# A nanobody interface with bacterial cytochrome c

The target was a bacterial cytochrome c: MKRVMFGVLLASCLPMLAWAEGEKAPEREVMKLAPEHETHVRYEMRGFLVSLQGINEALAKQDFEAVARYARQSGAQAPQAAPRGLGKALPPRFREMGSTTHAAFDQLAVDAATMGDTRVVLEQVSGIMKNCIQCHSAYRFGK

The starting nanobody, numbered sequentially like the target, was: QVQLQESGGGLVQAGGSLRLSCAASGNISSIKNAGWYRQAPGKEREFVAAILSSGSTIYADSVKGRFTISRDNAKNTVYLQMNSLKPEDTAVYYCASFYWGYWGQGTQVTVSS

The predicted pose of the binder on its target:
């Protein structure tokens, strides 16, 4: 009787310990960037939010010219001030995901200007935001 | 590591043509999203053209109708065909494997009046 109750108490503690360890955020790959590189990447991340806000605002007005304009702000035509050596400093997978995200904004701009279709724009915004989620689940800045 | 090598620059008279090449090597098996930027002395680097993984192309207004970007996946190479060249096209042209500071060393294009 008393030894069974000790075993039950230990079993109840084990799920709590496993639950606590299982609730730790998965370890993200640390990006060790020079300050100028990190500053630029953070600037680009803020630029993505500006673009997404503008796209949604313009889409609510069915203004597809403005949708395309806001999308291009995060594409290849944006002023490119990236410090030299940034690409070399980034993990290859992070670089590919970043390139895909910027290209998705450019593709959204092209499609909005040619098709003017709200559903297509919303699907593309969803795909861009999935990239945001995937990167932020996999990487962090650090030292 | 990624290496981008531009070639095909040179001196050309106004109205002439040049074809720039950008060969990628290293850990890039193909150039999916790539393009060209240019920088004249004392000026900021500016966008010229891009080709997306979809095959869609984007051009700066100053080069639309004169320049054509293309990709050859078998050669892991991106091209910029530059027609009807003007003196204001004079710059160092950089290939980029978009958007994160993968640049070639540049190739000089000089358009004489």

All structures, and all verdicts on whether binding rose, fell or held steady, came from computation rather than experiment.

## CDR2 and CDR3 along the target's helices

The first mutant combined Ala50Ser, Ser56Arg, Ile58Leu and Gly101Asp. Binder Ser56 had hydrogen-bonded to target Gln107, Ile58 had rested on target Gln77, Asp106 and Val110, and the other two had only grazed the surface. Binding was predicted to be greatly impaired. No reliable pose emerged to single out a cause, and the starting design remained the template.

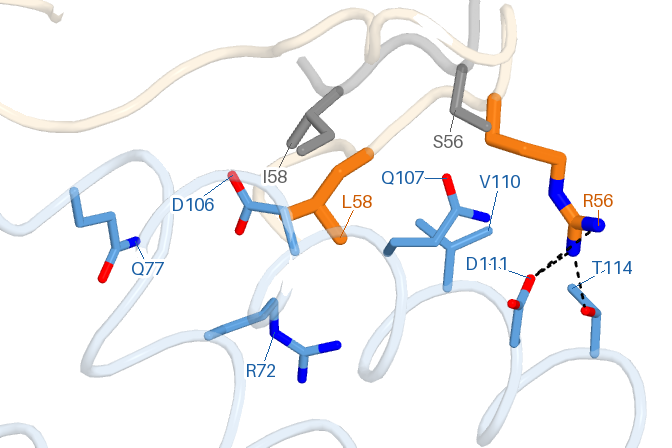
Ile58Leu and Ser56Arg near target Gln77, Gln107 and Val110, with old side chains gray, new ones orange and target residues blue. The close-ups each come from a single predicted structure, whose polar contacts are dashed; the text goes by what most predictions agree on, which may be fewer bonds.

Next came Ser30Asp, Phe98Ile and Tyr99Ser. Binder Ser30 had no stable contact, Phe98 lay on target Ala76, and Tyr99 covered target Gly75, Ala76, His102 and Ala103. The modelled interaction got stronger, and this mutant became the template. Asp30 formed a salt bridge with target Arg95, Ile98 preserved the phenylalanine's contacts, and the new serine only brushed target His102. Charge pairing plausibly helped, although no substitution was tested alone.

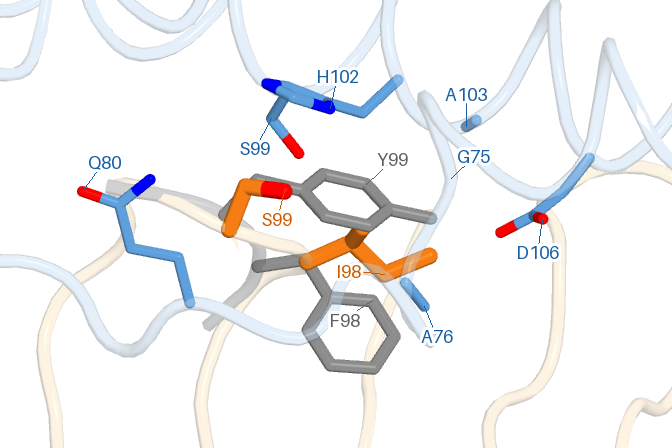
Tyr99Ser and Phe98Ile beside target Ala76, His102 and Ala103.

Ser29Lys, Ser56Trp, Ser97Thr and Tyr102Asp were introduced together. Binder Ser29 and Ser56 had hydrogen-bonded to target Glu96 and Gln107, respectively, Ser97 had skimmed target Ser99, and Tyr102 had leaned on target Lys88. The set was computed to be unfavorable. Asp102 bonded to the backbone of target Gly87 and Lys88, and Trp56 reached target Val110. However, both serine hydrogen bonds and the Asp30 salt bridge disappeared, perhaps outweighing those gains.

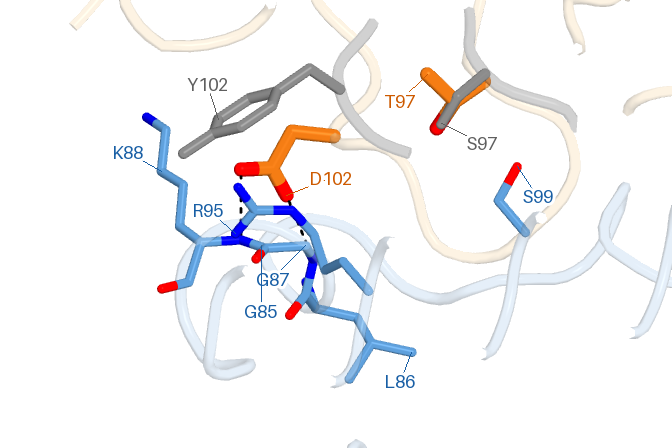
Tyr102Asp and Ser97Thr near target Gly87, Lys88 and Ser99.

## CDR1 and its neighboring loops

Asn33Asp altered a binder residue that sat against target Ala103. The modelled interaction became much weaker, with no dependable pose. Since the two side chains are similar in shape, the likely cost was placing a charge against a nonpolar surface or losing the amide's hydrogen-bond donor.

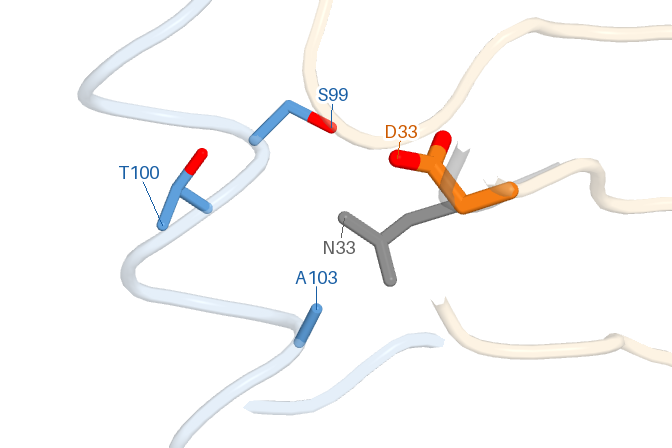
Asn33Asp, overlaid on the template's pose, near target Ser99, Thr100 and Ala103.

Another mutant carried Ser29His, Leu52Ile and Ser99Asn. In the template, Ser29 bonded to target Glu96, Leu52 lay across target Ala103, Asp106 and Gln107, and Ser99 lightly touched target His102. These substitutions were predicted to impair binding severely. The complex could not be modelled with confidence, leaving their separate effects unknown.

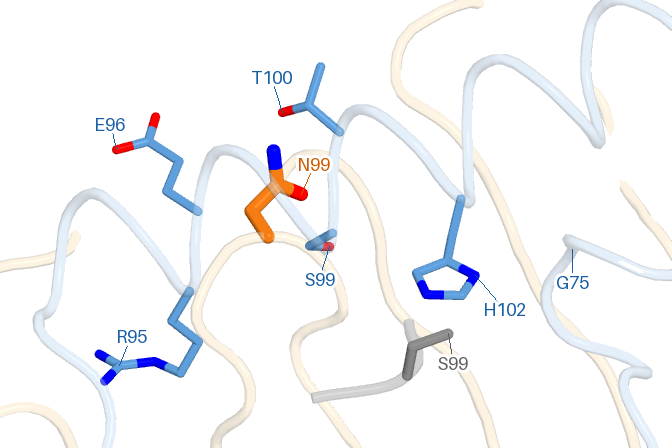
Ser99Asn, overlaid on the template's pose, near target Arg95, Ser99 and His102.

Ser29Tyr alone replaced the binder's hydrogen-bond partner for target Glu96. It was computed to be highly unfavorable. The tyrosine found no lasting contact, the pose shifted, and Asp30 lost target Arg95. A bulky side chain here probably disturbed the placement of CDR1.

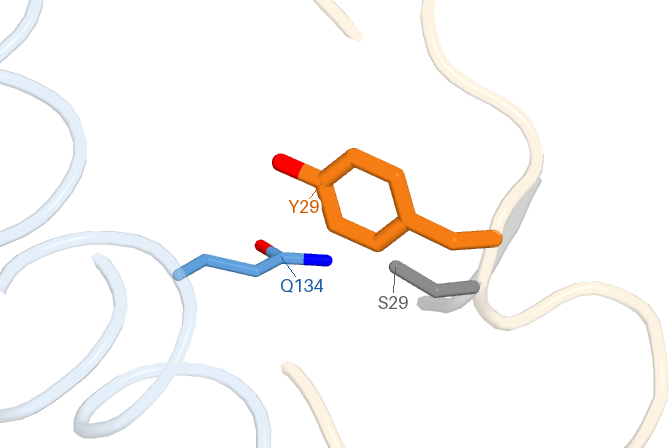
Ser29Tyr with target Gln134, the old binder overlaid on the new pose.

## The base and tip of CDR3

Ser97Asn enlarged a binder residue that had only grazed target Ser99. Predicted binding fell sharply. Asn97 did hydrogen-bond to that serine, but the pose moved, separating binder Asp30 from target Arg95 and binder Trp100 from target Glu44. The extra bulk apparently cost more than the new bond repaid.

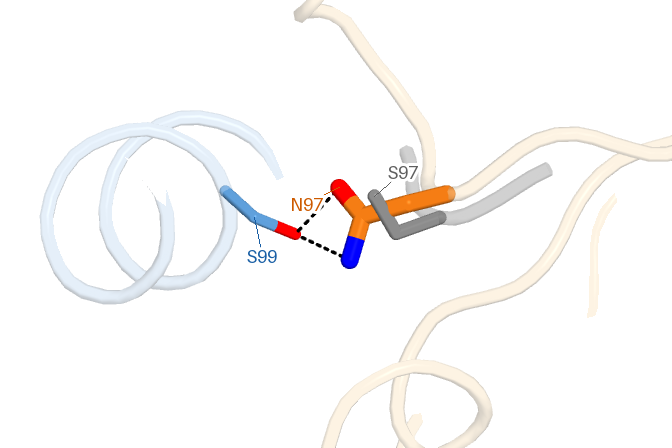
Ser97Asn beside target Ser99.

Leu52Val, Tyr59Asn, Ser99Asp and Tyr102Gln followed. Binder Leu52 had covered target Ala103, Asp106 and Gln107, Tyr59 had no regular partner, Ser99 had brushed target His102, and Tyr102 had rested on target Lys88. The modelled interaction weakened greatly. Without a credible pose, no contact could explain the loss.

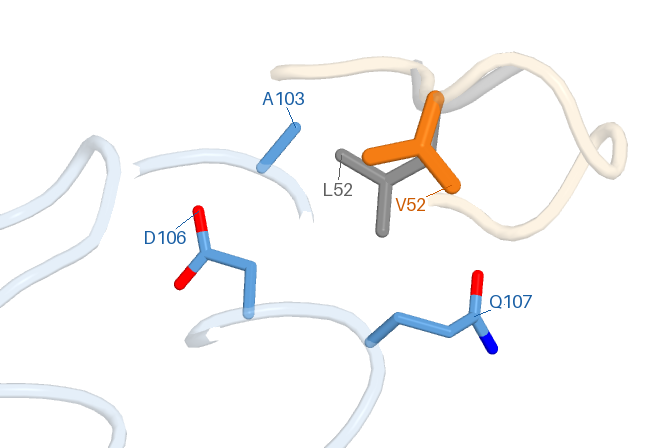
Leu52Val, overlaid on the template's pose, near target Ala103, Asp106 and Gln107.

Ser29His and Ser97Asn were then combined with Ile98His. The binder's serines had contacted target Glu96 and Ser99, respectively, while Ile98 packed against target Ala76 and bonded through its backbone to target Ser99. The combination was computed to be strongly unfavorable and gave no reliable complex. Ser97Asn had been damaging alone and may have sufficed here.

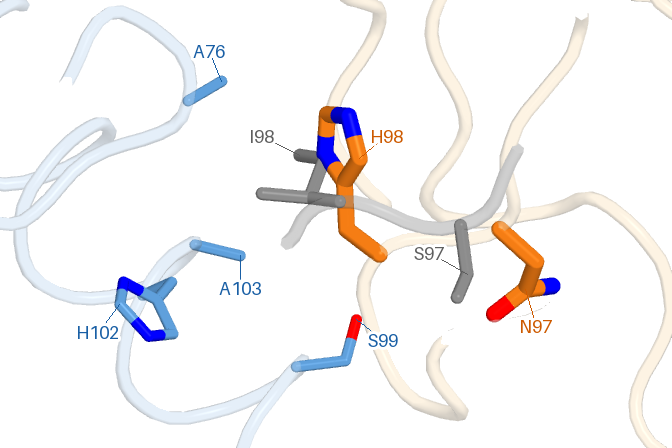
Ile98His and Ser97Asn, overlaid on the template's pose, near target Ala76, Ser99 and His102.

Ser97His put a ring in place of the serine that skimmed target Ser99. This was predicted to impair binding greatly. The histidine still made only glancing contact, and although binder Trp100 gained target Met45, the Asp30 salt bridge broke. Position 97 seemed to have little room to spare.

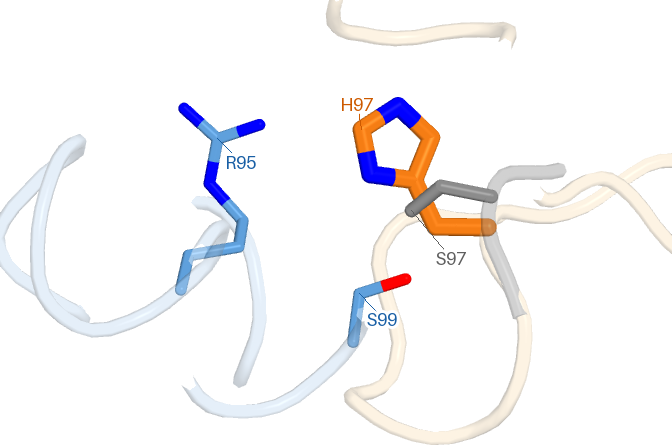
Ser97His near target Arg95 and Ser99.

The next mutant contained Tyr59Gln, Ile98Val and Trp100Tyr. Binder Tyr59 lacked stable contacts, Ile98 lay on target Ala76, and Trp100 bonded to target Glu44 while nestling among target Leu86, Leu90, Phe94 and Gly98. A much weaker interaction was predicted, and no pose was trustworthy. Shrinking two packing residues may have removed too much nonpolar surface.

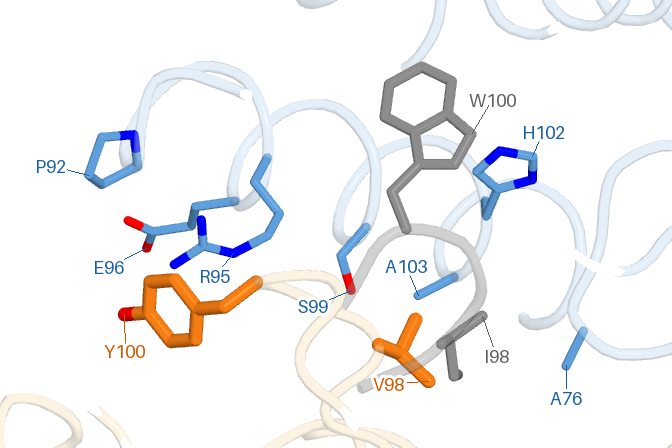
Trp100Tyr and Ile98Val, overlaid on the template's pose, near target Ala76, Arg95 and His102.

Trp100Tyr was also tried with Asp30Glu and Leu52Met, at the binder positions contacting target Arg95 and the Ala103 patch, respectively. The result was computed to be unfavorable. Glu30 and Met52 kept their predecessors' partners, while Tyr100 retained the bond to target Glu44 and exchanged target Phe94 for Arg95 and His102. Such similar contacts did not clearly explain the decline.

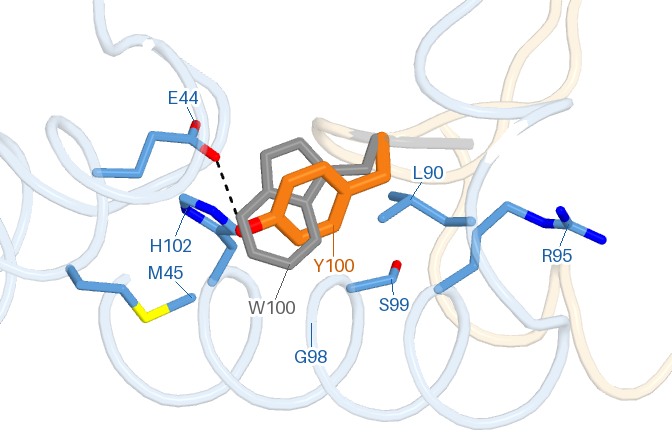
Trp100Tyr among target Glu44, Leu90, Arg95 and His102.

## The flanks of CDR3 and the CDR2 edge

Ser56Thr, Ser97Gln, Ile98Tyr and Gly101Glu were made together. Binder Ser56 had bonded to target Gln107, Ile98 had rested on target Ala76, and Ser97 and Gly101 had made only light contacts. The modelled interaction got far weaker. Tyr98 bonded to target Asp106 and Glu101 paired with target Arg95, but binder Asp30 lost that arginine and Tyr102 left target Lys88. Glu101 may simply have displaced Asp30, and position 97 had again been enlarged.

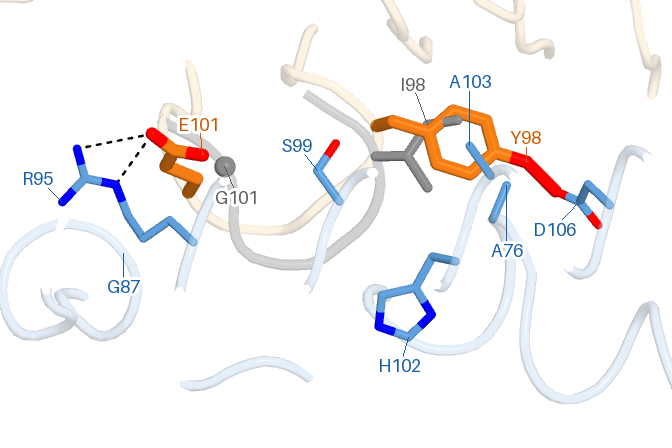
Ile98Tyr and Gly101Glu near target Ala76, Arg95 and Asp106.

Tyr102Asp, on its own, replaced the ring lying against target Lys88. It was predicted to improve binding and was carried into the template. Asp102 packed on target Gly87 and hydrogen-bonded to the Lys88 backbone. In the framework, Arg45 gained bonds to the backbone of target Gln80 and Ala82, and Trp103 reached target Pro79. The smaller, polar residue probably let the binder settle closer, a benefit evidently masked in the earlier combination.

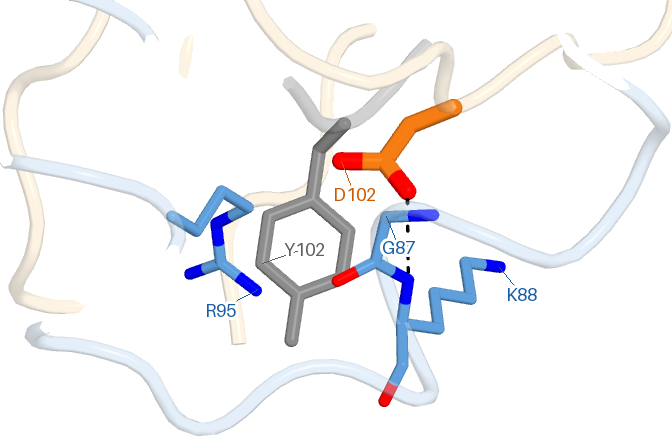
Tyr102Asp beside target Gly87, Lys88 and Arg95.

Ser56Tyr, Ile98Trp and Ser99Tyr introduced aromatic rings. Binder Ser56 had bonded to target Gln107, Ile98 had packed on target Ala76 and His102, and Ser99 had touched the target's own Ser99. They were computed to be very unfavorable. The pose shifted, Tyr56 met target Val110 instead of Gln107, and Tyr99 lay on target Gln80, Ala81 and Ala82. Despite new bonds from binder Trp100 and Asp102, framework Arg45 and Phe47 lost theirs, suggesting that the rings pushed the binder out of register.

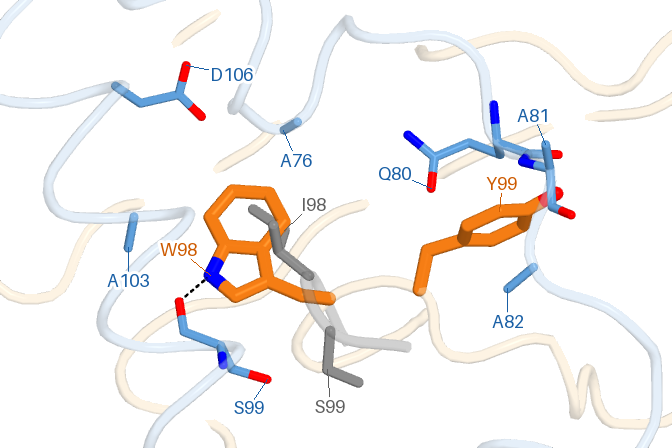
Ile98Trp and Ser99Tyr near target Ala76, Gln80 and Ser99.

Ser29Asp, Ser54Asn, Ser56Thr and Ser97Gly each replaced a serine. In this template, positions 54 and 56 bonded to target Gln107, while 29 and 97 had no persistent contact. The modelled interaction strengthened, and all four were kept. Asn54 and Thr56 maintained the bonds, with Thr56 also packing on Gln107. Asp29 and Gly97 made no steady contact, but binder Lys32 paired with target Glu96, Asn33 bonded to target Ser99, and Ile98 reached target Ala103. Leu52 lost some packing and Ile98 its backbone bond. Glycine may have allowed a closer fit, though its contribution was not isolated.

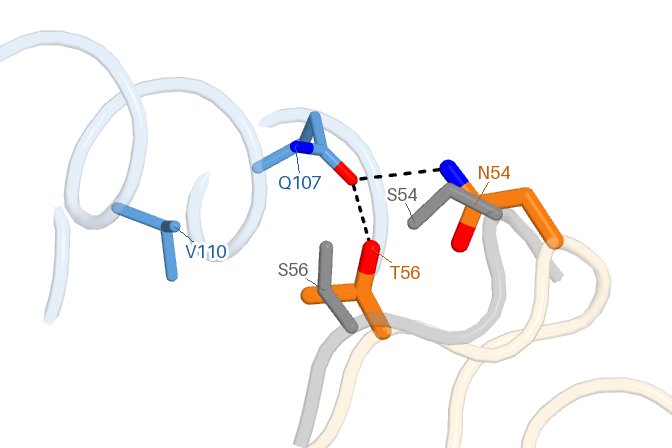
Ser56Thr and Ser54Asn near target Gln107 and Val110.

## The interface as a whole

This last template was the best design, with a confidently modelled interface and much stronger predicted binding than the start. It carried Ser29Asp, Ser30Asp, Ser54Asn, Ser56Thr, Ser97Gly, Phe98Ile, Tyr99Ser and Tyr102Asp.

Its sequence was: QVQLQESGGGLVQAGGSLRLSCAASGNIDDIKNAGWYRQAPGKEREFVAAILSNGTTIYADSVKGRFTISRDNAKNTVYLQMNSLKPEDTAVYYCAGISWGDWGQGTQVTVSS

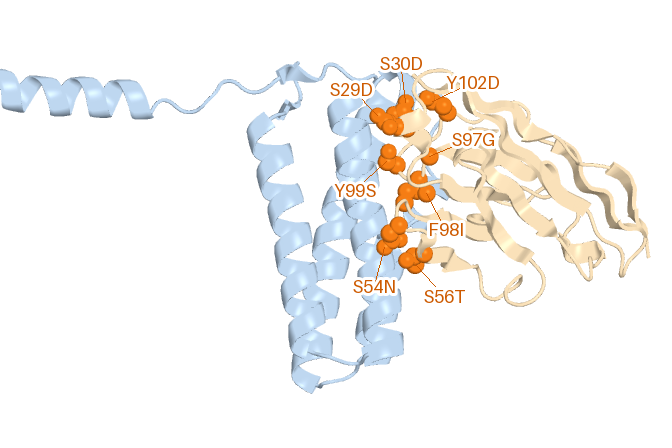
The final complex, with the target pale blue, the binder pale orange and side chains that differ from the start as orange spheres.

The predictions favored complementary charges in CDR1, with Asp30 facing target Arg95 and Lys32 facing target Glu96, beside a neutral Asn33. In CDR2 they favored compact hydrogen-bonding residues at 54 and 56 for target Gln107, supported by nonpolar Leu52 and Ile58. The preferred CDR3 had a very small residue at 97, isoleucine at 98 against target Ala76, His102 and Ala103, serine at 99, tryptophan at 100, and Gly101 and Asp102 bonding to the backbone of the target's Gly85–Lys88 stretch. Framework Tyr37, Arg45, Phe47 and Trp103 held the adjoining target surface from Ala76 to Arg84.

The predictions argued against bulk at binder positions 29 and 97 and against aspartate at 33. Less certainly, because they were tried only in combinations, large residues at 56 and 99 and tyrosine at 100 were also disfavored. New contacts were not expected to pay when they came at the expense of the salt bridge to target Arg95 or the framework's hydrogen bonds.